Scientist: The target is a TetR family regulatory protein from unclassified Lachnospiraceae.

Target sequence: MEKTNLDLRVRRTLRNIREAFYELIMEEDFHQISITELTKRADINRKTFYLHYNSLDDLVDEIEHEMAEKLMAEFEKDTSGNLDVSGCIRIFYNFLDSGSEVEQKLLCDPEYTFFYDKLTNDILSSPFFTAFYEATECPRTVRAFCVAVTAIFRAWIRDNRPVPIEQLIGYADQLITNGYNAVKKGD

Starting nanobody, numbered sequentially: QVQLVESGGGVVQAGGSLRLSCAASGSNIVIQYAAWYRQAPGNVRRLVAAITRSRAPINYEDSVRGRFTISRDNAENTVSLQMNSLKPEDTAIYYCNVDARRFGETKFEDSWGQGTQVTVSS

The predicted pose of the binder on its target:
């Protein structure tokens, strides 16, 4: 009984923190968000916040890891040995485009470049993508080129989606795949 | 609503082991909080174990501590309960419970499995 009631309170606290943080992201610049403001919005005290997070950065890191894990699961599910560069671009862009308004802000707003850079680094540092560019004659250059794939998506969002996503994927595929195949080891 | 499917229940002798599994179906599911509950005949549903996204177990019922282990696999959207050294008093219907949302949504929703029977015989 007491354990069940404690469980419900922890669950409510975690939900309230996340939802309050998402609301604040939509209302103001990240550097203006304080723990005092967040805890007031979440209807909790500061001590309760610190039971679960060390800082706002810790909360942001949790959100980034969450996105990275789900995106990697999509890659690994579809890469049962046969996914090519074209498929990776399609999975990546469709996943990011499915994000909510607040998730799109974290991914594409210039103030949140730190978030998107961290997400991109975590994805491209994975064993899956490490194997991808280590199969070339110039792994560091290929990794840098893969970063350009992420910039194409962000520019498209910032320009208010000027073409359908399937057309964006097609253009990105042509630009990136031809470059990769030119430097891939063997043949 | 996130659909949950429990498995791994059954009949086992005292001292035996079972592993319960709970799989969340649906695309882009994010599980923030997960728990196993149990309901013995004539009793209310009570917490057994809980775990957060940090993958550290955050709570165990005192009677199962050291015998049961909750774990989760975020890539597979599964939550598991390893039950060792089972006792007759562990006999109950076990329910998976998650607080989850989909990527693309901002609100978390509470979801429950249908329950799986665990029976521990003397």
């Amino acid at each position: 009984m007491e354990k069940t009631n404690l469980d419900l309170r922890v669950r409510r606290t975690l939900r309230n923190i996340r939802e309050a943080f998402y609301e604040l992201i939509m209302e103001e610049d990240f550097h203006q968000i304080s723990i005092t403001e967040l805890t007031k919005r979440a209807d909790i005290n500061r001590k309760t916040f610190y039971l679960h997070y060390n800082s706002l950065d810790d909360l942001v890191d949790e959100i980034e890891h969450e996105m990275a894990e789900k995106l990697m699961a999509e890659f690994e599910k579809d890469t049962s040995g046969n996914l090519d560069v074209s498929g990776c671009i399609r999975i990546f862009y469709n996943f990011l485009d499915s994000g909510s308004e607040v998730e799109q802000k974290l991914l594409c707003d210039p103030e949140y470049t730190f978030f998107y850079d961290k997400l991109t680094n975590d994805i491209l540092s994975s064993p899956f993508f490490t194997a991808f560019y280590e199969a070339t004659e110039c792994p560091r250059t290929v990794r840098a080129f893969c970063v350009a794939v992420t910039a194409i998506f962000r520019a498209w969002i910032r320009d208010n989606r000027p073409v359908p996503i399937e057309q964006l994927i097609g253009y990105a595929d042509q630009l990136i795949t031809n470059g990769y195949n030119a430097v891939k080891k063997g043949d | 609503q996130v659909q949950l499917v429990e498995s791994g229940g059954g009949v086992v002798q005292a001292g035996g082991s079972l592993r319960l599994s709970c799989a969340a179906s649906g695309s882009n599911i994010v599980i923030q909080y997960a728990a196993w509950y149990r309901q013995a005949p004539g009793n209310v549903r009570r917490l057994v174990a809980a775990i957060t996204r940090s993958r550290a177990p955050i709570n165990y019922e005192d009677s199962v501590r050291g015998r049961f282990t909750i774990s989760r696999d975020n890539a597979e959207n599964t939550v598991s309960l390893q039950m060792n050294s089972l006792k007759p008093e562990d006999t109950a219907i076990y329910y998976c419970n998650v607080d989850a949302r989909r990527f693309g949504e901002t609100k978390f929703e509470d979801s429950w499995g249908q329950g799986t029977q665990v029976t521990v015989s003397s």

Colleague: The structures and binding effects, however plausible, are computed rather than measured.

Scientist: The first variant is Y33->Q in CDR1. The tyrosine hydrogen-bonds to the target's D7 and lies against its R11. What happens?

Colleague: Predicted affinity falls sharply, and no reliable binding arrangement emerges. Glutamine can hydrogen-bond but lacks the ring's broad surface, which this design may need.

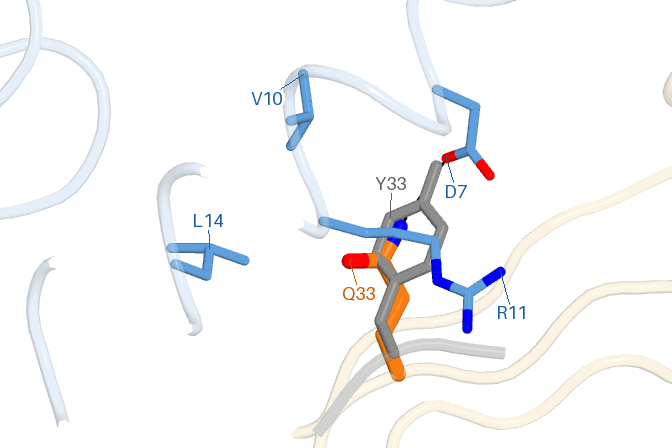
Y33->Q near target D7, V10, R11 and L14, with the old side chain gray, the new one orange and target residues blue. The close-ups each come from a single predicted structure, whose polar contacts are dashed; the discussion ignores those that don't recur across predictions.

Scientist: What about S54->P in CDR2, where the serine has no consistent contact with the target?

Colleague: Predicted binding is essentially unchanged, so serine stays. Proline finds no lasting partner either, while the binder's neighboring R53 trades some contacts for others.

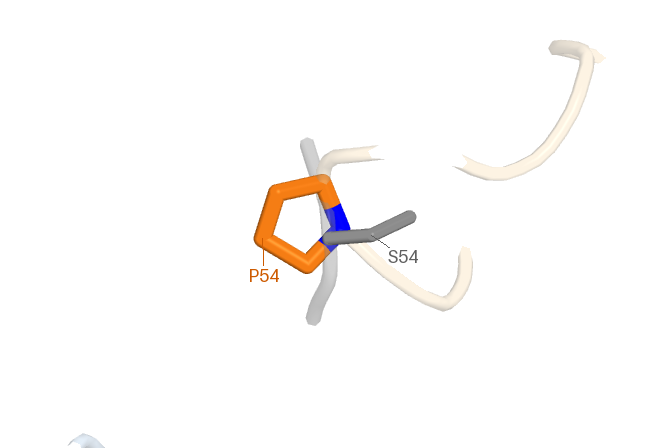
S54->P, with no target residue near enough to draw.

Scientist: Suppose Y33->M comes with F108->E. In CDR3, the phenylalanine rests against the target's R15 and R18.

Colleague: The modelled interface deteriorates badly, leaving no trustworthy placement. Glutamate might seem suited to arginines, but two aromatic surfaces disappear together, and either loss could be responsible.

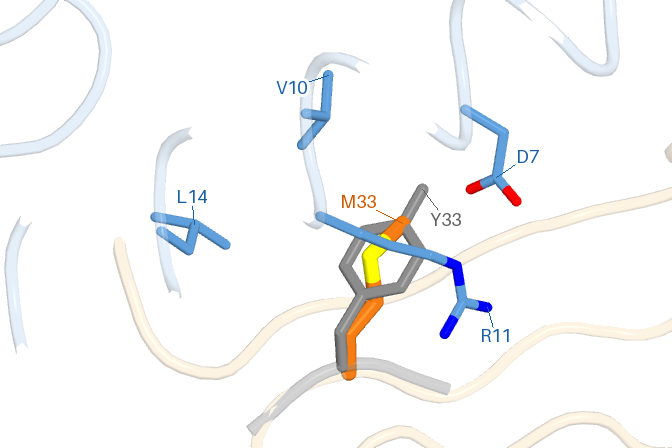
Y33->M beside target D7, V10, R11 and L14.

Scientist: And V30->Q? That CDR1 valine touches the target's E66.

Colleague: It is predicted to be strongly deleterious, and the nanobody no longer docks convincingly. Perhaps this spot needs a compact side chain.

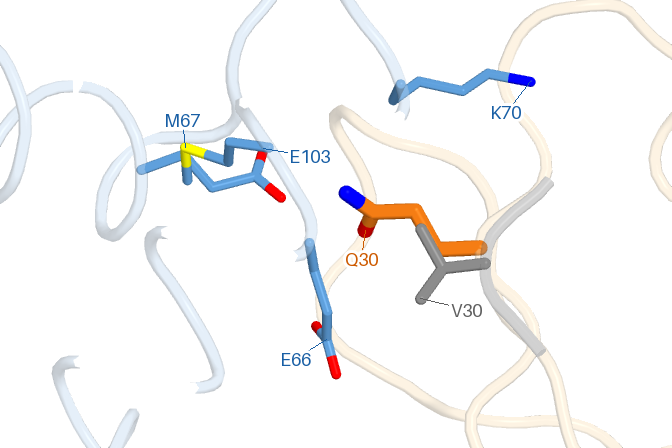
V30->Q near target E66, M67, K70 and E103.

Scientist: Next come P57->L and F103->W. The CDR2 proline makes no regular contact, while the CDR3 phenylalanine sits among target M67, F95, S98, G99 and E103.

Colleague: Predicted affinity rises, making this the running best. Leucine reaches the target's V10. Tryptophan keeps the phenylalanine's neighbors and adds hydrogen bonds to S98 and the F95 backbone, suiting a partly polar pocket. Either replacement could supply the gain.

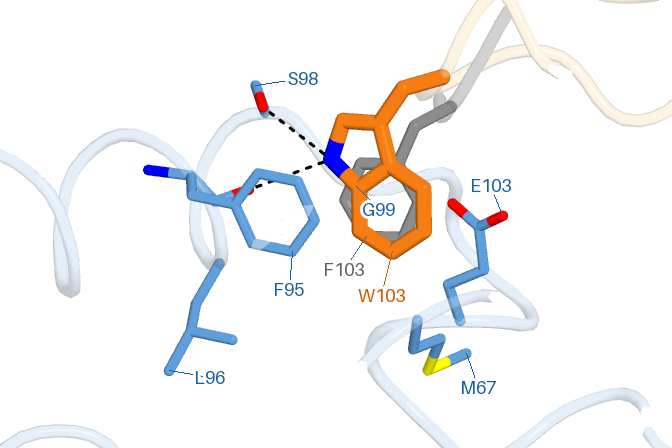
F103->W among target M67, F95, S98, G99 and E103.

Scientist: From there, take N28->L with W103->F. The CDR1 asparagine only grazes the target's K70, and the tryptophan has those hydrogen bonds.

Colleague: The pair is predicted to be neutral and is not kept. Leucine meets target E74 and F95, while phenylalanine gives up both hydrogen bonds. A gain and a loss may cancel.

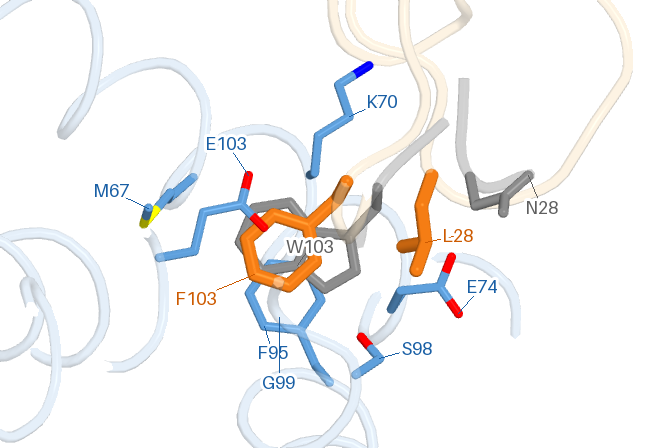
W103->F and N28->L near target M67, K70, E74, F95 and S98.

Scientist: How about N28->L with R101->E instead? The CDR3 arginine forms salt bridges with target E66 and E103 and hydrogen-bonds to Y22, but lies near the positive R18.

Colleague: The modelled interaction gets stronger, and both replacements join the running best. Leucine contacts target K70, E74 and F95. Glutamate keeps the Y22 bond and pairs with R18 and K70, though it now faces like charges at E66 and E103. With such mixed electrostatics, the leucine's nonpolar contact is an attractive explanation, but it is not isolated.

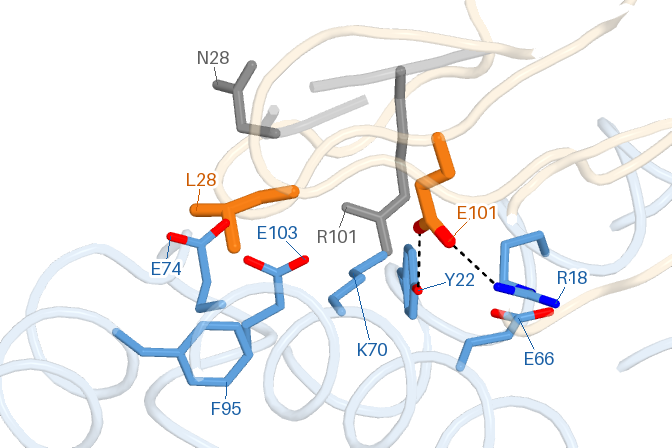
R101->E and N28->L near target R18, Y22, E66, K70, E74 and F95.

Scientist: Now R53->K and G104->D. The CDR2 arginine forms salt bridges with target E66 and E69, and the CDR3 glycine's backbone hydrogen-bonds to the target's E103.

Colleague: Predicted binding is greatly reduced, with no dependable model of the complex. Lysine may span two carboxylates less well, or aspartate may strain the loop and repel E103.

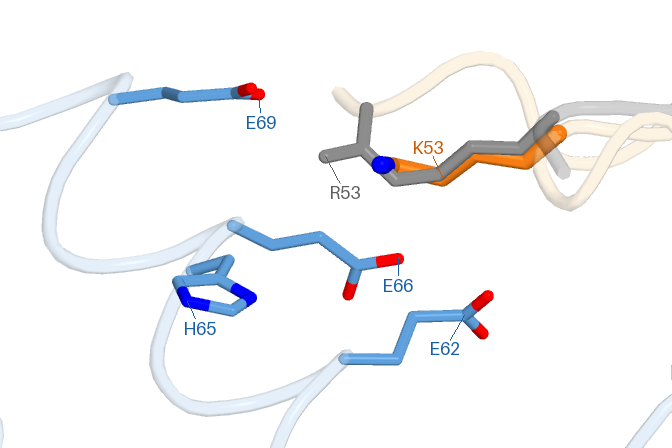
R53->K beside target E62, H65, E66 and E69.

Scientist: What do I29->Q and T106->Y do? The CDR1 isoleucine just brushes the target's K70, and the CDR3 threonine leans on its Y22.

Colleague: Predicted affinity falls steeply. Tyrosine retains Y22 and adds the target's V102, while glutamine finds no stable partner. The binder's L28 and E101 both lose K70. Isoleucine may have supported CDR1's shape, though the contacts leave the cause open.

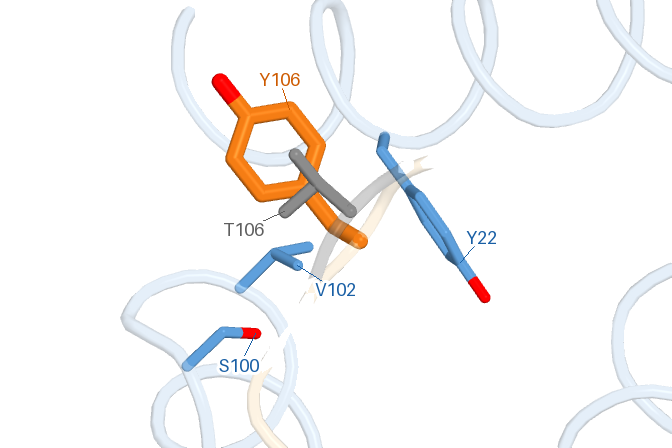
T106->Y near target Y22, S100 and V102.

Scientist: Consider Y33->W with W103->N. The tyrosine now touches target D7, V10, R11 and L14, and the tryptophan's pocket extends to K70 and L107.

Colleague: The modelled interaction gets much weaker. W33 touches only R11, losing the D7 hydrogen bond. N103 still bonds to S98 and touches F95, but leaves the rest of the pocket, so hydrogen bonding probably cannot substitute for bulk. Both replacements may contribute.

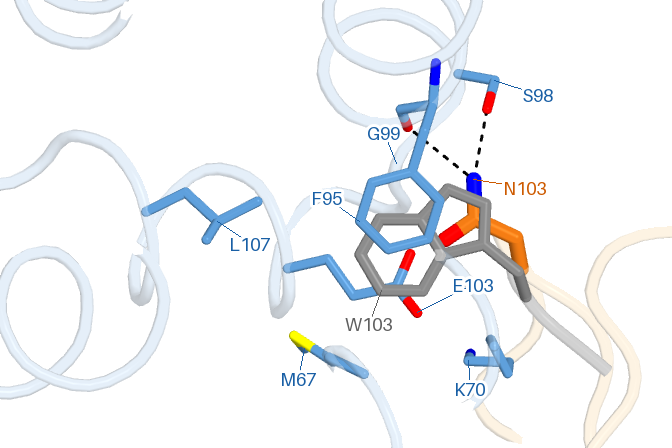
W103->N among target M67, K70, F95, S98, E103 and L107.

Scientist: What of S54->P on the current running best? Here the serine lightly touches target H52 and E62.

Colleague: The modelled interface improves, and proline is carried forward. It nestles against target L14, H52 and Y53. The binder's R53 gains a salt bridge with E62, and its R55 bonds to the target's Y50 backbone, although L57 loses V10 and E101 loses K70. Proline may stiffen a loop that now lies closer to the target, which would explain why it made no difference earlier.

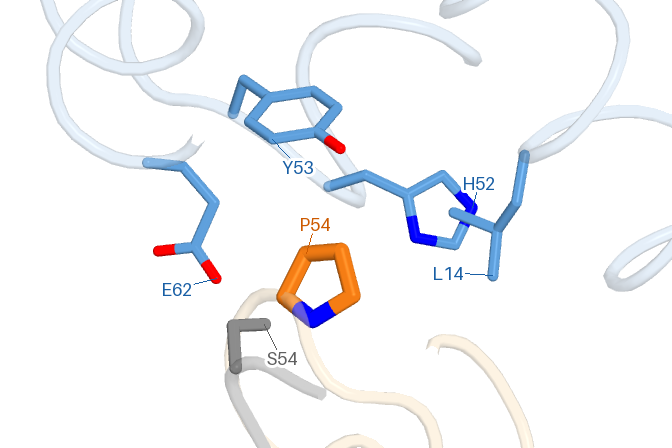
S54->P against target L14, H52, Y53 and E62.

Scientist: Then L28->W with Y33->V? The leucine contacts target K70, E74 and F95, and the tyrosine still bonds to D7 beside V10, R11 and L14.

Colleague: Predicted binding is about the same, so neither is adopted. Tryptophan additionally reaches target L71 and I91, while valine keeps only R11. The extra nonpolar contact may offset that loss, or Y33 may matter less in this background.

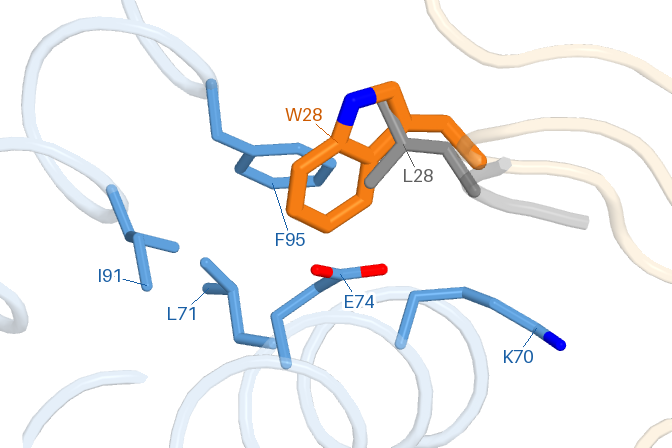
L28->W among target K70, L71, E74, I91 and F95.

Scientist: And N97->Y in CDR3, where asparagine hydrogen-bonds to the target's R11?

Colleague: Predicted affinity holds level, and asparagine remains. Tyrosine preserves the bond and lies against R11, but the added surface brings no evident benefit.

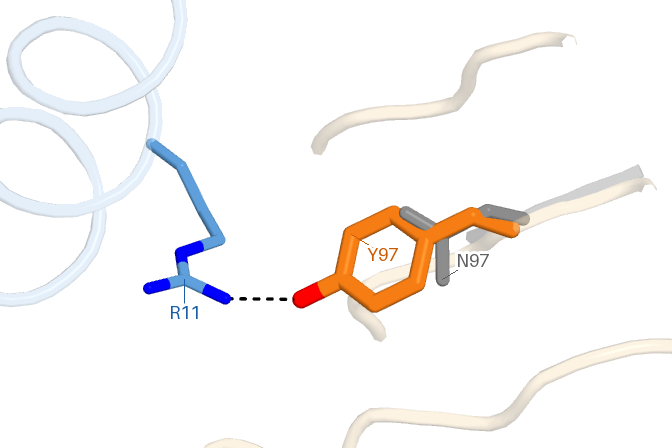
N97->Y beside target R11.

Scientist: Take N59->D with D99->K. The CDR2 asparagine skims the target's K3, while the CDR3 aspartate touches its R11 and forms a salt bridge with R15.

Colleague: Together they are predicted to be highly deleterious. D59 contacts the target's L6, and K99 stays against R11 but puts a positive charge beside R15. Turning attraction into repulsion is the likelier cause, though D59 cannot be excluded.

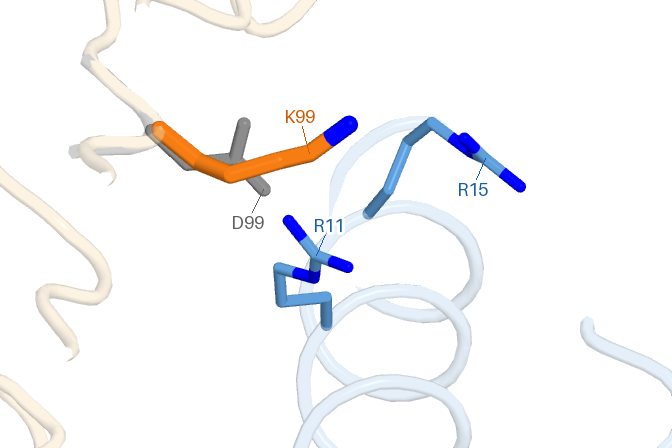
D99->K near target R11 and R15.

Scientist: What about V30->T with E101->Y? The valine touches target E66 and K70. The glutamate pairs with R18 and bonds to Y22, close to the negative E66 and E103.

Colleague: The modelled interaction stays about as strong, and the running best stands. Threonine, shaped much like valine, keeps E66. Tyrosine makes only glancing contacts, shedding attraction and repulsion alike, which may balance out.

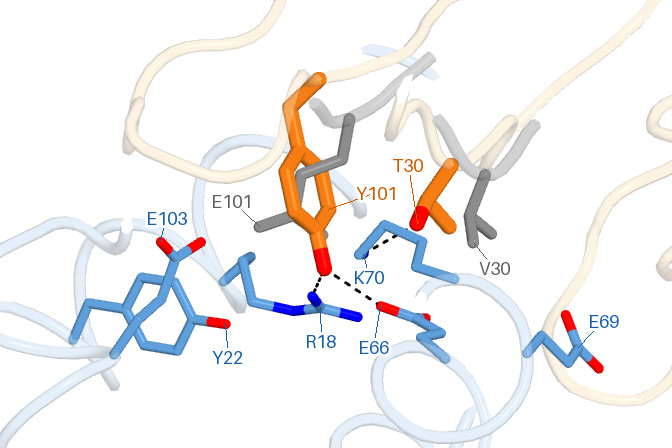
E101->Y and V30->T near target R18, Y22, E66, K70 and E103.

Scientist: Which design comes out best overall?

Colleague: The one carrying N28->L, S54->P, P57->L, R101->E and F103->W. Its predicted binding is greatly improved over the start, with a confidently modelled interface.

Final sequence: QVQLVESGGGVVQAGGSLRLSCAASGSLIVIQYAAWYRQAPGNVRRLVAAITRPRALINYEDSVRGRFTISRDNAENTVSLQMNSLKPEDTAIYYCNVDAERWGETKFEDSWGQGTQVTVSS

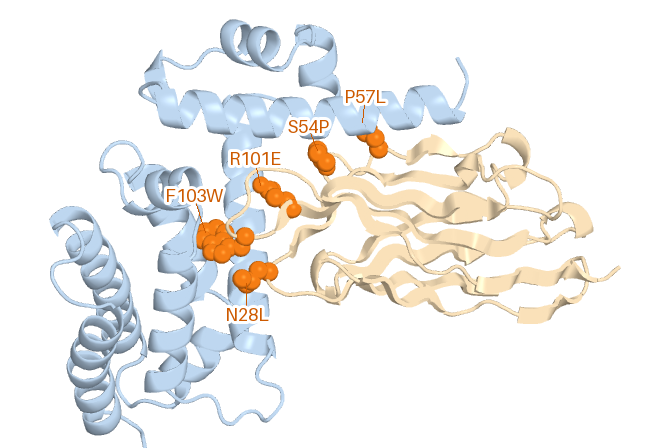
The whole final complex, with the target pale blue, the binder pale orange and side chains that differ from the start as orange spheres.

Scientist: So what does this target want from a binder?

Colleague: The predictions favor a large aromatic at binder position 103, preferably tryptophan, in the pocket around target M67, F95 and S98. They favor a nonpolar side chain at 28 beside F95, and proline at 54 once that loop can reach target L14, H52 and Y53. Position 30 suits a small branched residue. Tyrosine is the safest choice at 33, facing target D7 and R11, while 97 and 101 have some latitude.

Charges are best matched locally, with the binder's R53 facing target E62, E66 and E69, and its D99 and D110 facing R15 and R11. Avoid glutamine at 30 or 33. On evidence from paired replacements only, also avoid a positive charge at 99 or a small side chain at 103, and be wary of disturbing the binder's I29, R53, G104, T106 or F108.